# Designing a minibinder for a Sel1 repeat protein

The target is a Sel1 repeat family protein from Paraburkholderia.

Target sequence: MRRSETRGLNASVRTKRDPTAALALYDRSIRHGHRHVALLRYMDARDLAAPLTQAHHEYAEKIASSLSATDIERILGQAVDRSRQRQRAASNIHADEAA

Starting binder: MKSLEEKIKEAKEIIKKLYKNEPVSEKAMKEMLEDLEEAIVEAYKKLKKNKKLSPEEFEKKLKKAVALALIEVALHLSEIALEEEAKLKNQ

Here is the predicted structure of the unmutated complex.
Amino acid sequence: MRRSETRGLNASVRTKRDPTAALALYDRSIRHGHRHVALLRYMDARDLAAPLTQAHHEYAEKIASSLSATDIERILGQAVDRSRQRQRAASNIHADEAA
Amino acid sequence: MKSLEEKIKEAKEIIKKLYKNEPVSEKAMKEMLEDLEEAIVEAYKKLKKNKKLSPEEFEKKLKKAVALALIEVALHLSEIALEEEAKLKNQ
Repeated sequence: MRRSETRGLNASVRTKRDPTAALALYDRSIRHGHRHVALLRYMDARDLAAPLTQAHHEYAEKIASSLSATDIERILGQAVDRSRQRQRAASNIHADEAA
Repeated sequence: MKSLEEKIKEAKEIIKKLYKNEPVSEKAMKEMLEDLEEAIVEAYKKLKKNKKLSPEEFEKKLKKAVALALIEVALHLSEIALEEEAKLKNQ
């Protein structure tokens, strides 16, 4: 899969709060075994209410159980930052539409 | 070996650190920290009922439950903080 497609999906998550894009990115991280990125993308998908299956939750639980407290804190901090950035971008879009 | 109380205290400190500069009221923070503790205590009780777990398996499953509880509380607090910020901007 091309790097430009991944950049496009990331932009859709960030600026459009796109749950389908968030799920696709999470699935890609699972396929490639990128454990820390996968957990971060899981939190993005959860935050955007993506239609996660039981298998998606079980994978995230497995990854979370393998991480140190320091890694958990770091990933949570990254997820919190990304959630705030998405909300700011959405607020700007809504303000433009209202104008 | 860390006690359940020490594990809960450490988890609460992680959440407090993540949100110390966010618009979360003291009341909301207290409620979410209580929910965090409750989730960890309930997981501990459930794991204690399974007498087939080795000490290593018990600790691994408890660590998993603590990590998951932290994730859930962080998602909730982020939503609360954004809602509070939006209310302030609308006034």

Nothing here is measured in a lab: structures and outcomes alike are computed predictions.

## The binder's first and third helices

Q: In helix 1, binder L18 rests against target L76. Does L to W at position 18 improve the fit?

A: No, predicted binding worsens sharply, and the model cannot place the binder reliably. Tryptophan's large ring is probably too bulky here.

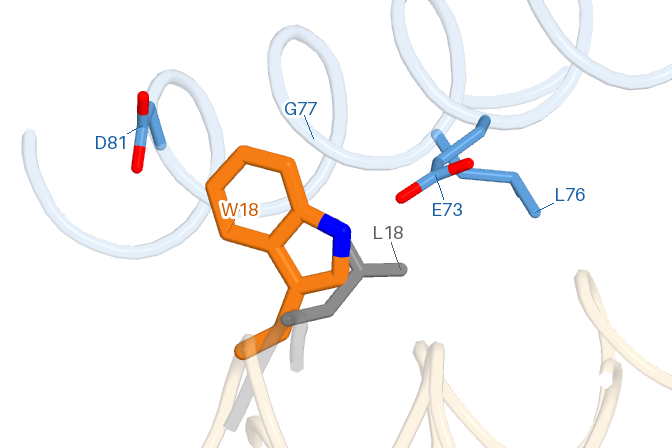
L to W at position 18 near target E73, L76, G77 and D81, with the old side chain gray, the new one orange and target residues blue. The close-ups each come from a single predicted structure, whose polar contacts are dashed; the text counts only contacts that most of the models share.

Q: Binder H76, in helix 3, makes no consistent target contact. What affinity change is expected from H to K at position 76?

A: An increase, making this the running best. Lysine makes no consistent contact either, so the interface offers no direct explanation.

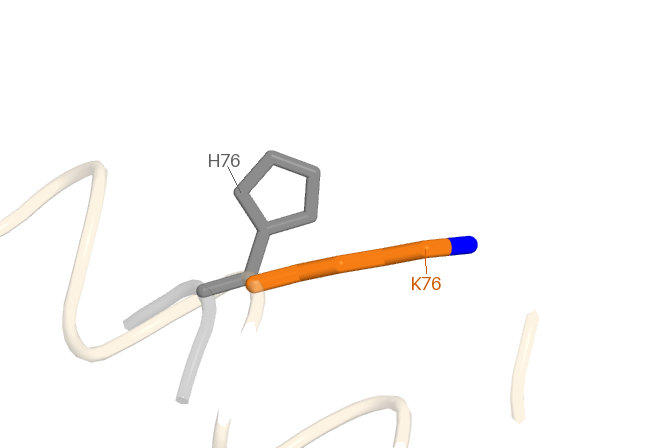
H to K at position 76, with no target residue close enough to draw.

Q: In helix 3, binder L70 grazes target I72 and L76, and binder K89 grazes target S91. Will L to V at position 70 with K to L at position 89 weaken binding?

A: Yes, the prediction is worse. Both new residues keep those faint contacts, while binder A67 loses target I72 and helix 1 gains some packing. Neither substitution can be blamed alone.

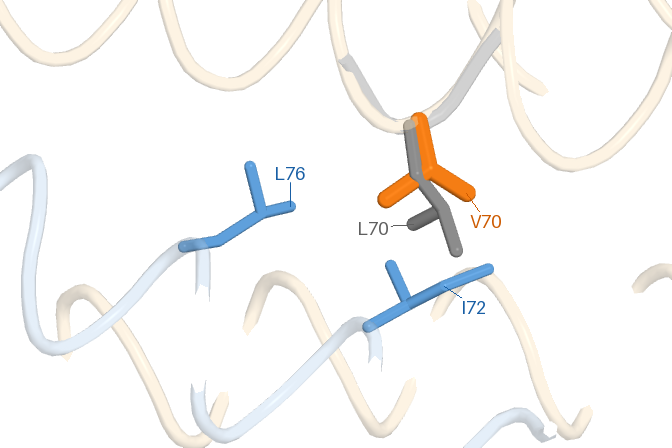
L to V at position 70, with target I72 and L76.

Q: Binder K64, in helix 3, lies against target S65. Does K to R at position 64 gain or lose affinity?

A: It loses predicted affinity. Arginine keeps both the positive charge and the contact, leaving the cause unclear.

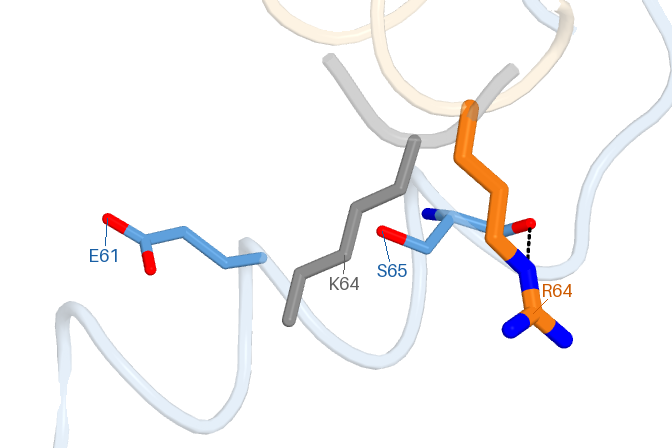
K to R at position 64, with target E61 and S65.

## Around target E73 and A64

Q: Binder I14, in helix 1, packs against target E73, and the binder's loop residue P23 brushes target R84. Does I to A at position 14 with P to K at position 23 improve complementarity?

A: No, modelled binding worsens. A14 still meets target E73, but K23 finds no lasting partner. Less hydrophobic surface or a looser loop could be responsible.

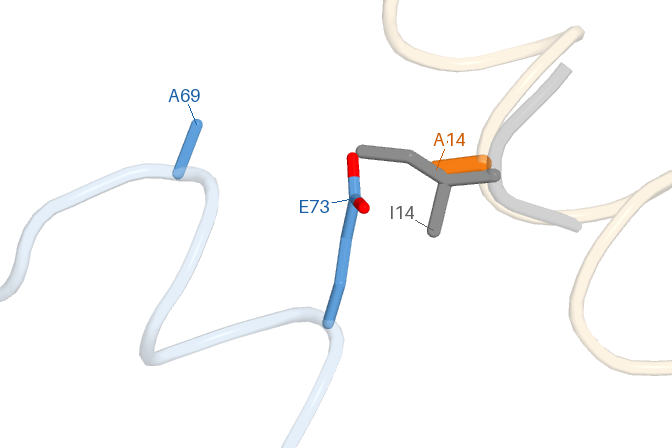
I to A at position 14, with target A69 and E73.

Q: Binder K17, in helix 1, forms a salt bridge with target E73. What is expected of K to E at position 17?

A: A large decrease in predicted affinity. The bridge disappears, and reversing the charge probably turns attraction into repulsion.

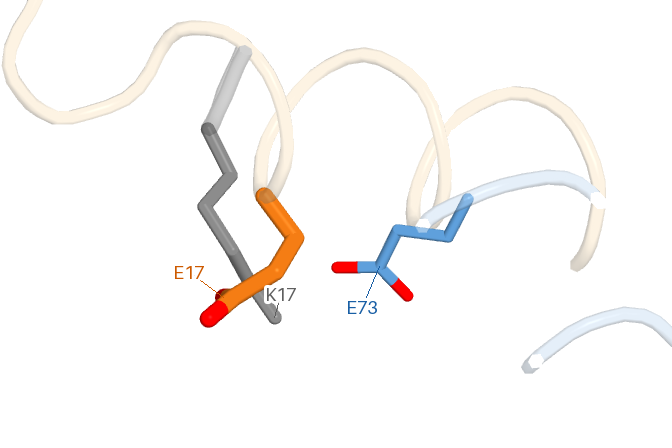
K to E at position 17, with target E73.

Q: Binder A67, in helix 3, nestles against target A64 and I72. Will A to V at position 67 make binding worse?

A: Yes, it is predicted to. Valine keeps both partners, and binder S78 and E85 gain polar contacts with target S83 and R88. The site may nevertheless be too tight for more than a methyl group.

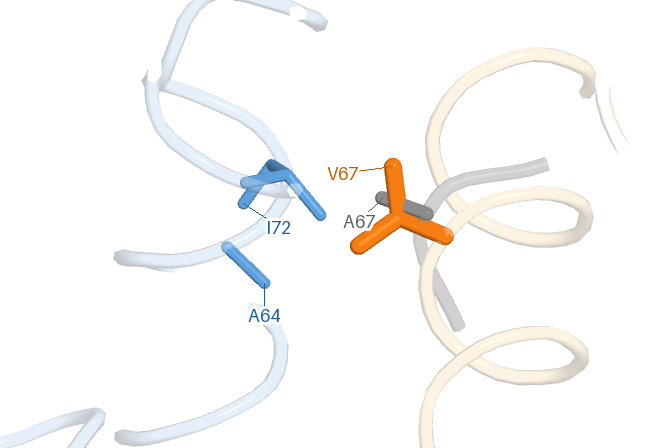
A to V at position 67, with target A64 and I72.

Q: Binder I14 touches target E73, and binder K64 touches target S65. Does I to H at position 14 with K to Y at position 64 gain or lose affinity?

A: It loses a great deal of predicted affinity. H14 adds target L76, and Y64 adds target A60, E61 and A64, but the binder shifts and its K17 salt bridge breaks. Either ring, or both, may force the move.

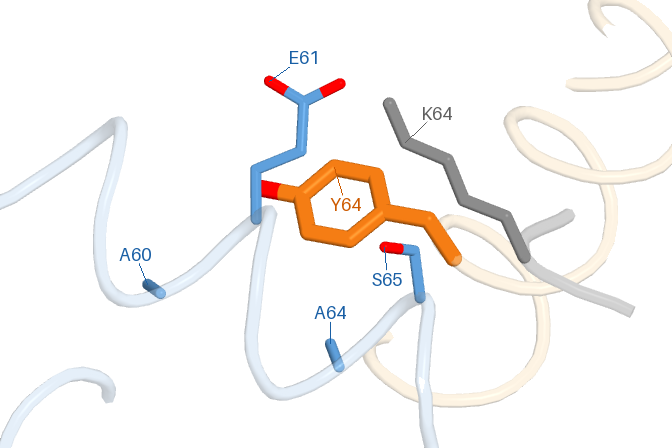
K to Y at position 64, with target A60, E61, A64 and S65.

## Helix 3, from target R46 to S91

Q: Binder E72 forms a salt bridge with target R46. Does E to Q at position 72 improve the match?

A: No, computed binding worsens greatly. Glutamine only skims target R46, and the binder shifts. Since the two side chains have similar shapes, the missing charge is the likely cause.

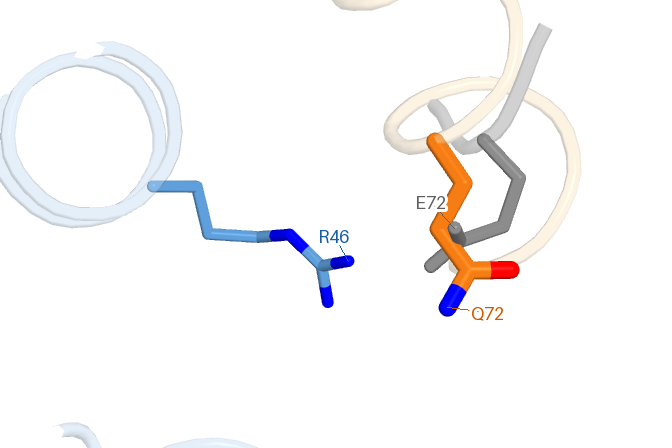
E to Q at position 72, with target R46.

Q: Starting from that same salt bridge, what affinity change is expected from E to D at position 72?

A: A decrease, though milder than with glutamine. Aspartate keeps the bridge, but binder A67 loses target I72. The shorter acid may hold helix 3 less favorably, suggesting that reach matters alongside charge.

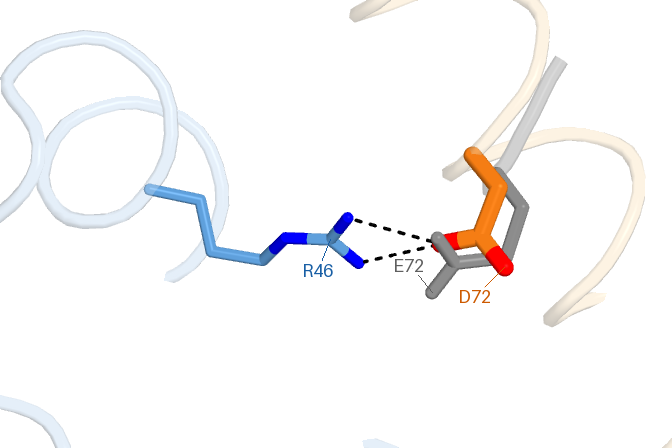
E to D at position 72, with target R46.

Q: Binder L75 sits against target M43 and R46. Will L to F at position 75 weaken binding?

A: Yes, the prediction is far worse. Phenylalanine keeps both partners and adds target D47, while binder A67 again loses target I72. The rigid ring may wedge the surfaces apart.

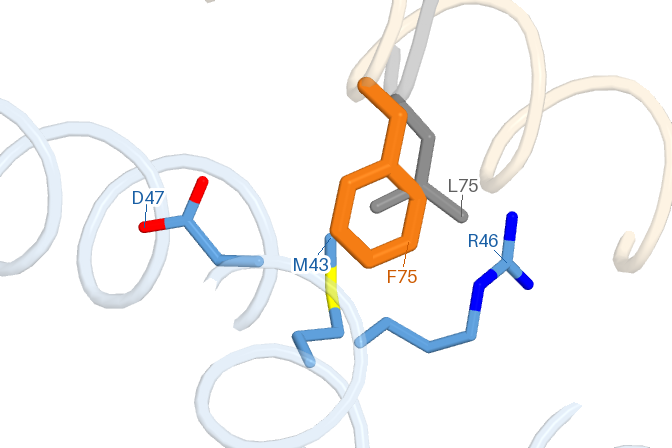
L to F at position 75, with target M43, R46 and D47.

Q: Binder K89, near the chain's end, has only a glancing contact with target S91. Does K to E at position 89 gain or lose affinity?

A: It loses predicted affinity, by a wide margin. The faint contact remains and cannot explain this, though longer-range charge effects might.

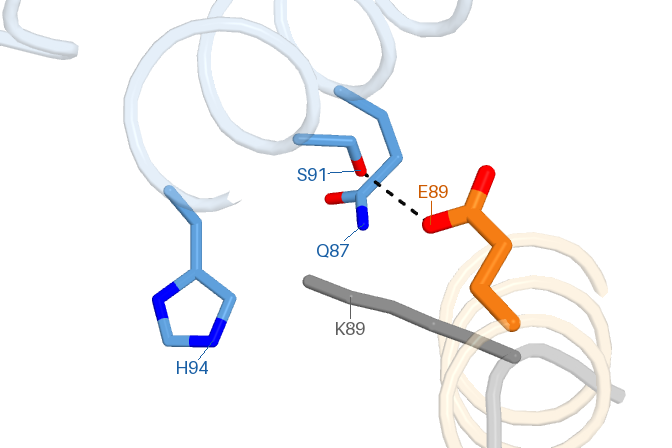
K to E at position 89, with target Q87, S91 and H94.

Q: Binder A67 meets target A64 and I72, and binder L75 meets target M43 and R46. Does A to L at position 67 with L to R at position 75 improve the fit?

A: No, predicted binding is much weaker. Both positions abandon their partners: L67 moves to target L39 and M43, and R75 to target D47. Crowding at 67 or a positive charge near target R46 could contribute.

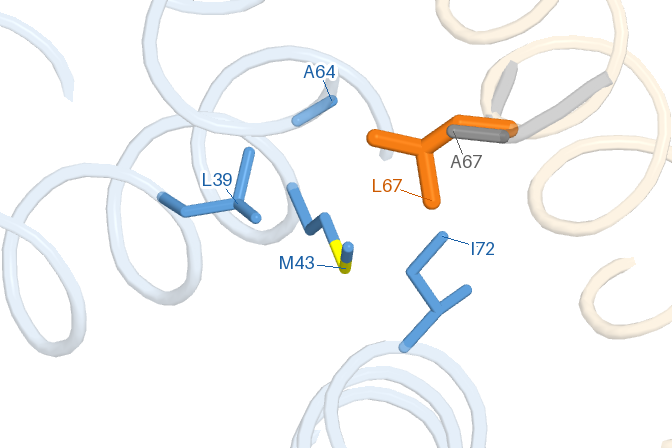
A to L at position 67, with the old binder overlaid on the new pose and target L39, M43, A64 and I72 drawn.

## The target helix from I72 to S83

Q: Binder L18 leans on target L76. What affinity change is expected from L to M at position 18?

A: A large decrease. Methionine keeps that contact, but the salt bridges from binder K17 and E85 to target E73 and R84 vanish. Together with tryptophan, this suggests that far-reaching side chains fit poorly here.

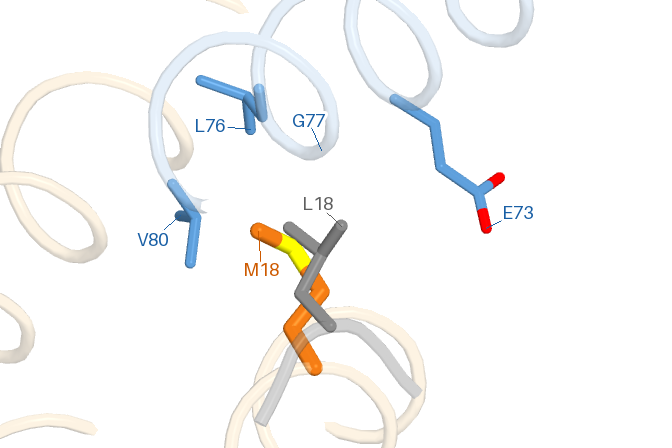
L to M at position 18, with target E73, L76, G77 and V80.

Q: Binder A67 lies against target A64 and I72. Will A to Q at position 67 make binding worse?

A: Yes, much worse in the prediction. Glutamine keeps both contacts and hydrogen-bonds to the backbone of target S65 and L67, while binder E22 ends up near the like-charged target D81. Extra bulk at 67 again seems costly, even with new hydrogen bonds.

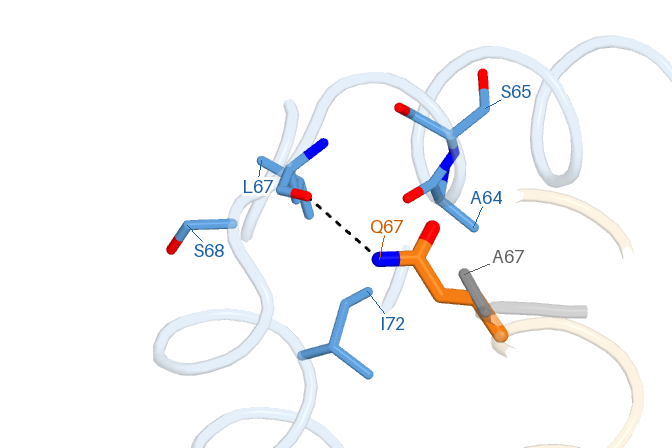
A to Q at position 67, with target A64, S65, L67, S68 and I72.

Q: Binder K17 pairs with target E73. Does K to R at position 17 gain or lose affinity?

A: It gains predicted affinity and becomes the running best. The salt bridge persists, and binder L18 and E22 gain packing against target E73 and V80, although binder A67 loses target I72. Arginine's broad, charged tip may hold the glutamate better.

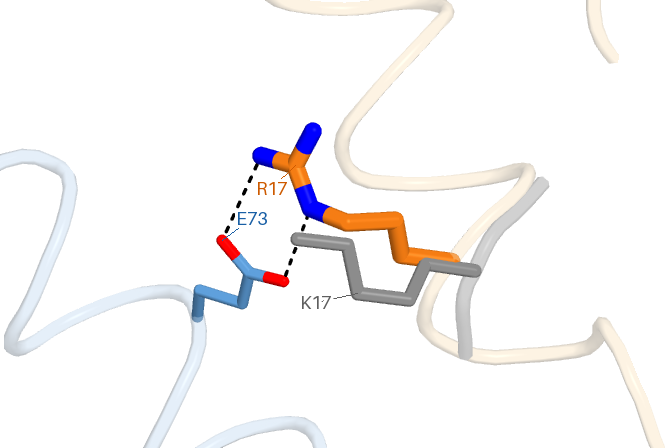
K to R at position 17, with target E73.

Q: Binder L18 now touches target E73 and L76, and binder A74, in helix 3, touches target L76. Does L to V at position 18 with A to F at position 74 improve complementarity?

A: Yes, modelled binding improves, and both substitutions are kept. V18 meets target L76 and V80, while F74 spreads across target M43, D47, L76, A79, V80 and S83. Binder L75 trades target M43 for D47, and binder E85 loses its bridge to target R84. The ring may fill a hollow between target helices, with valine making room, but neither substitution is tested alone.

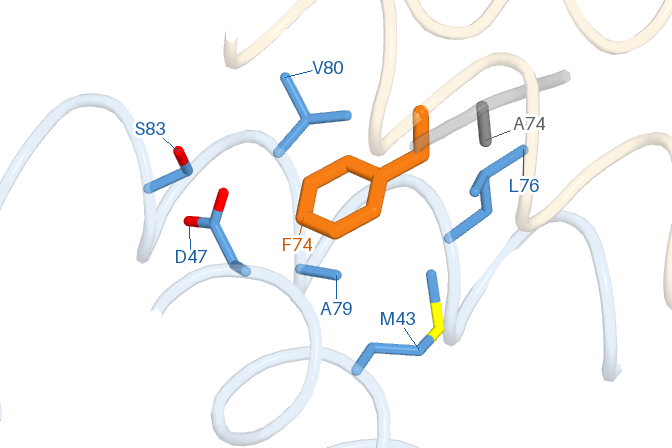
A to F at position 74, with target M43, D47, L76, A79, V80 and S83.

## The whole interface

The best design overall carries H to K at position 76, K to R at position 17, L to V at position 18 and A to F at position 74. Its interface is modelled with confidence, and it is predicted to bind far better than the starting design.

Final binder: MKSLEEKIKEAKEIIKRVYKNEPVSEKAMKEMLEDLEEAIVEAYKKLKKNKKLSPEEFEKKLKKAVALALIEVFLKLSEIALEEEAKLKNQ

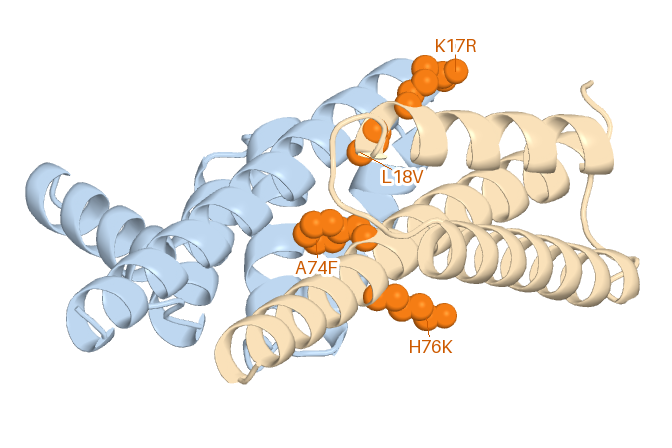
The final complex, with the target pale blue, the binder pale orange and side chains that differ from the start as orange spheres.

The predictions favor a hydrophobic center with charge pairs alongside it. Binder V18 and F74, supported only as a pair, cover the patch around target L76 and V80, with binder Y19 also on V80. Binder position 17 does best with arginine facing target E73, and position 72 with glutamate facing target R46.

Elsewhere on the binder, the predictions favor alanine at 67, leucine at 75 and, for less clear reasons, lysine at 64, 76 and 89. They disfavor acids at 17 and 89, a neutral or shorter side chain at 72, tryptophan or methionine at 18, phenylalanine at 75, and extra bulk at 67.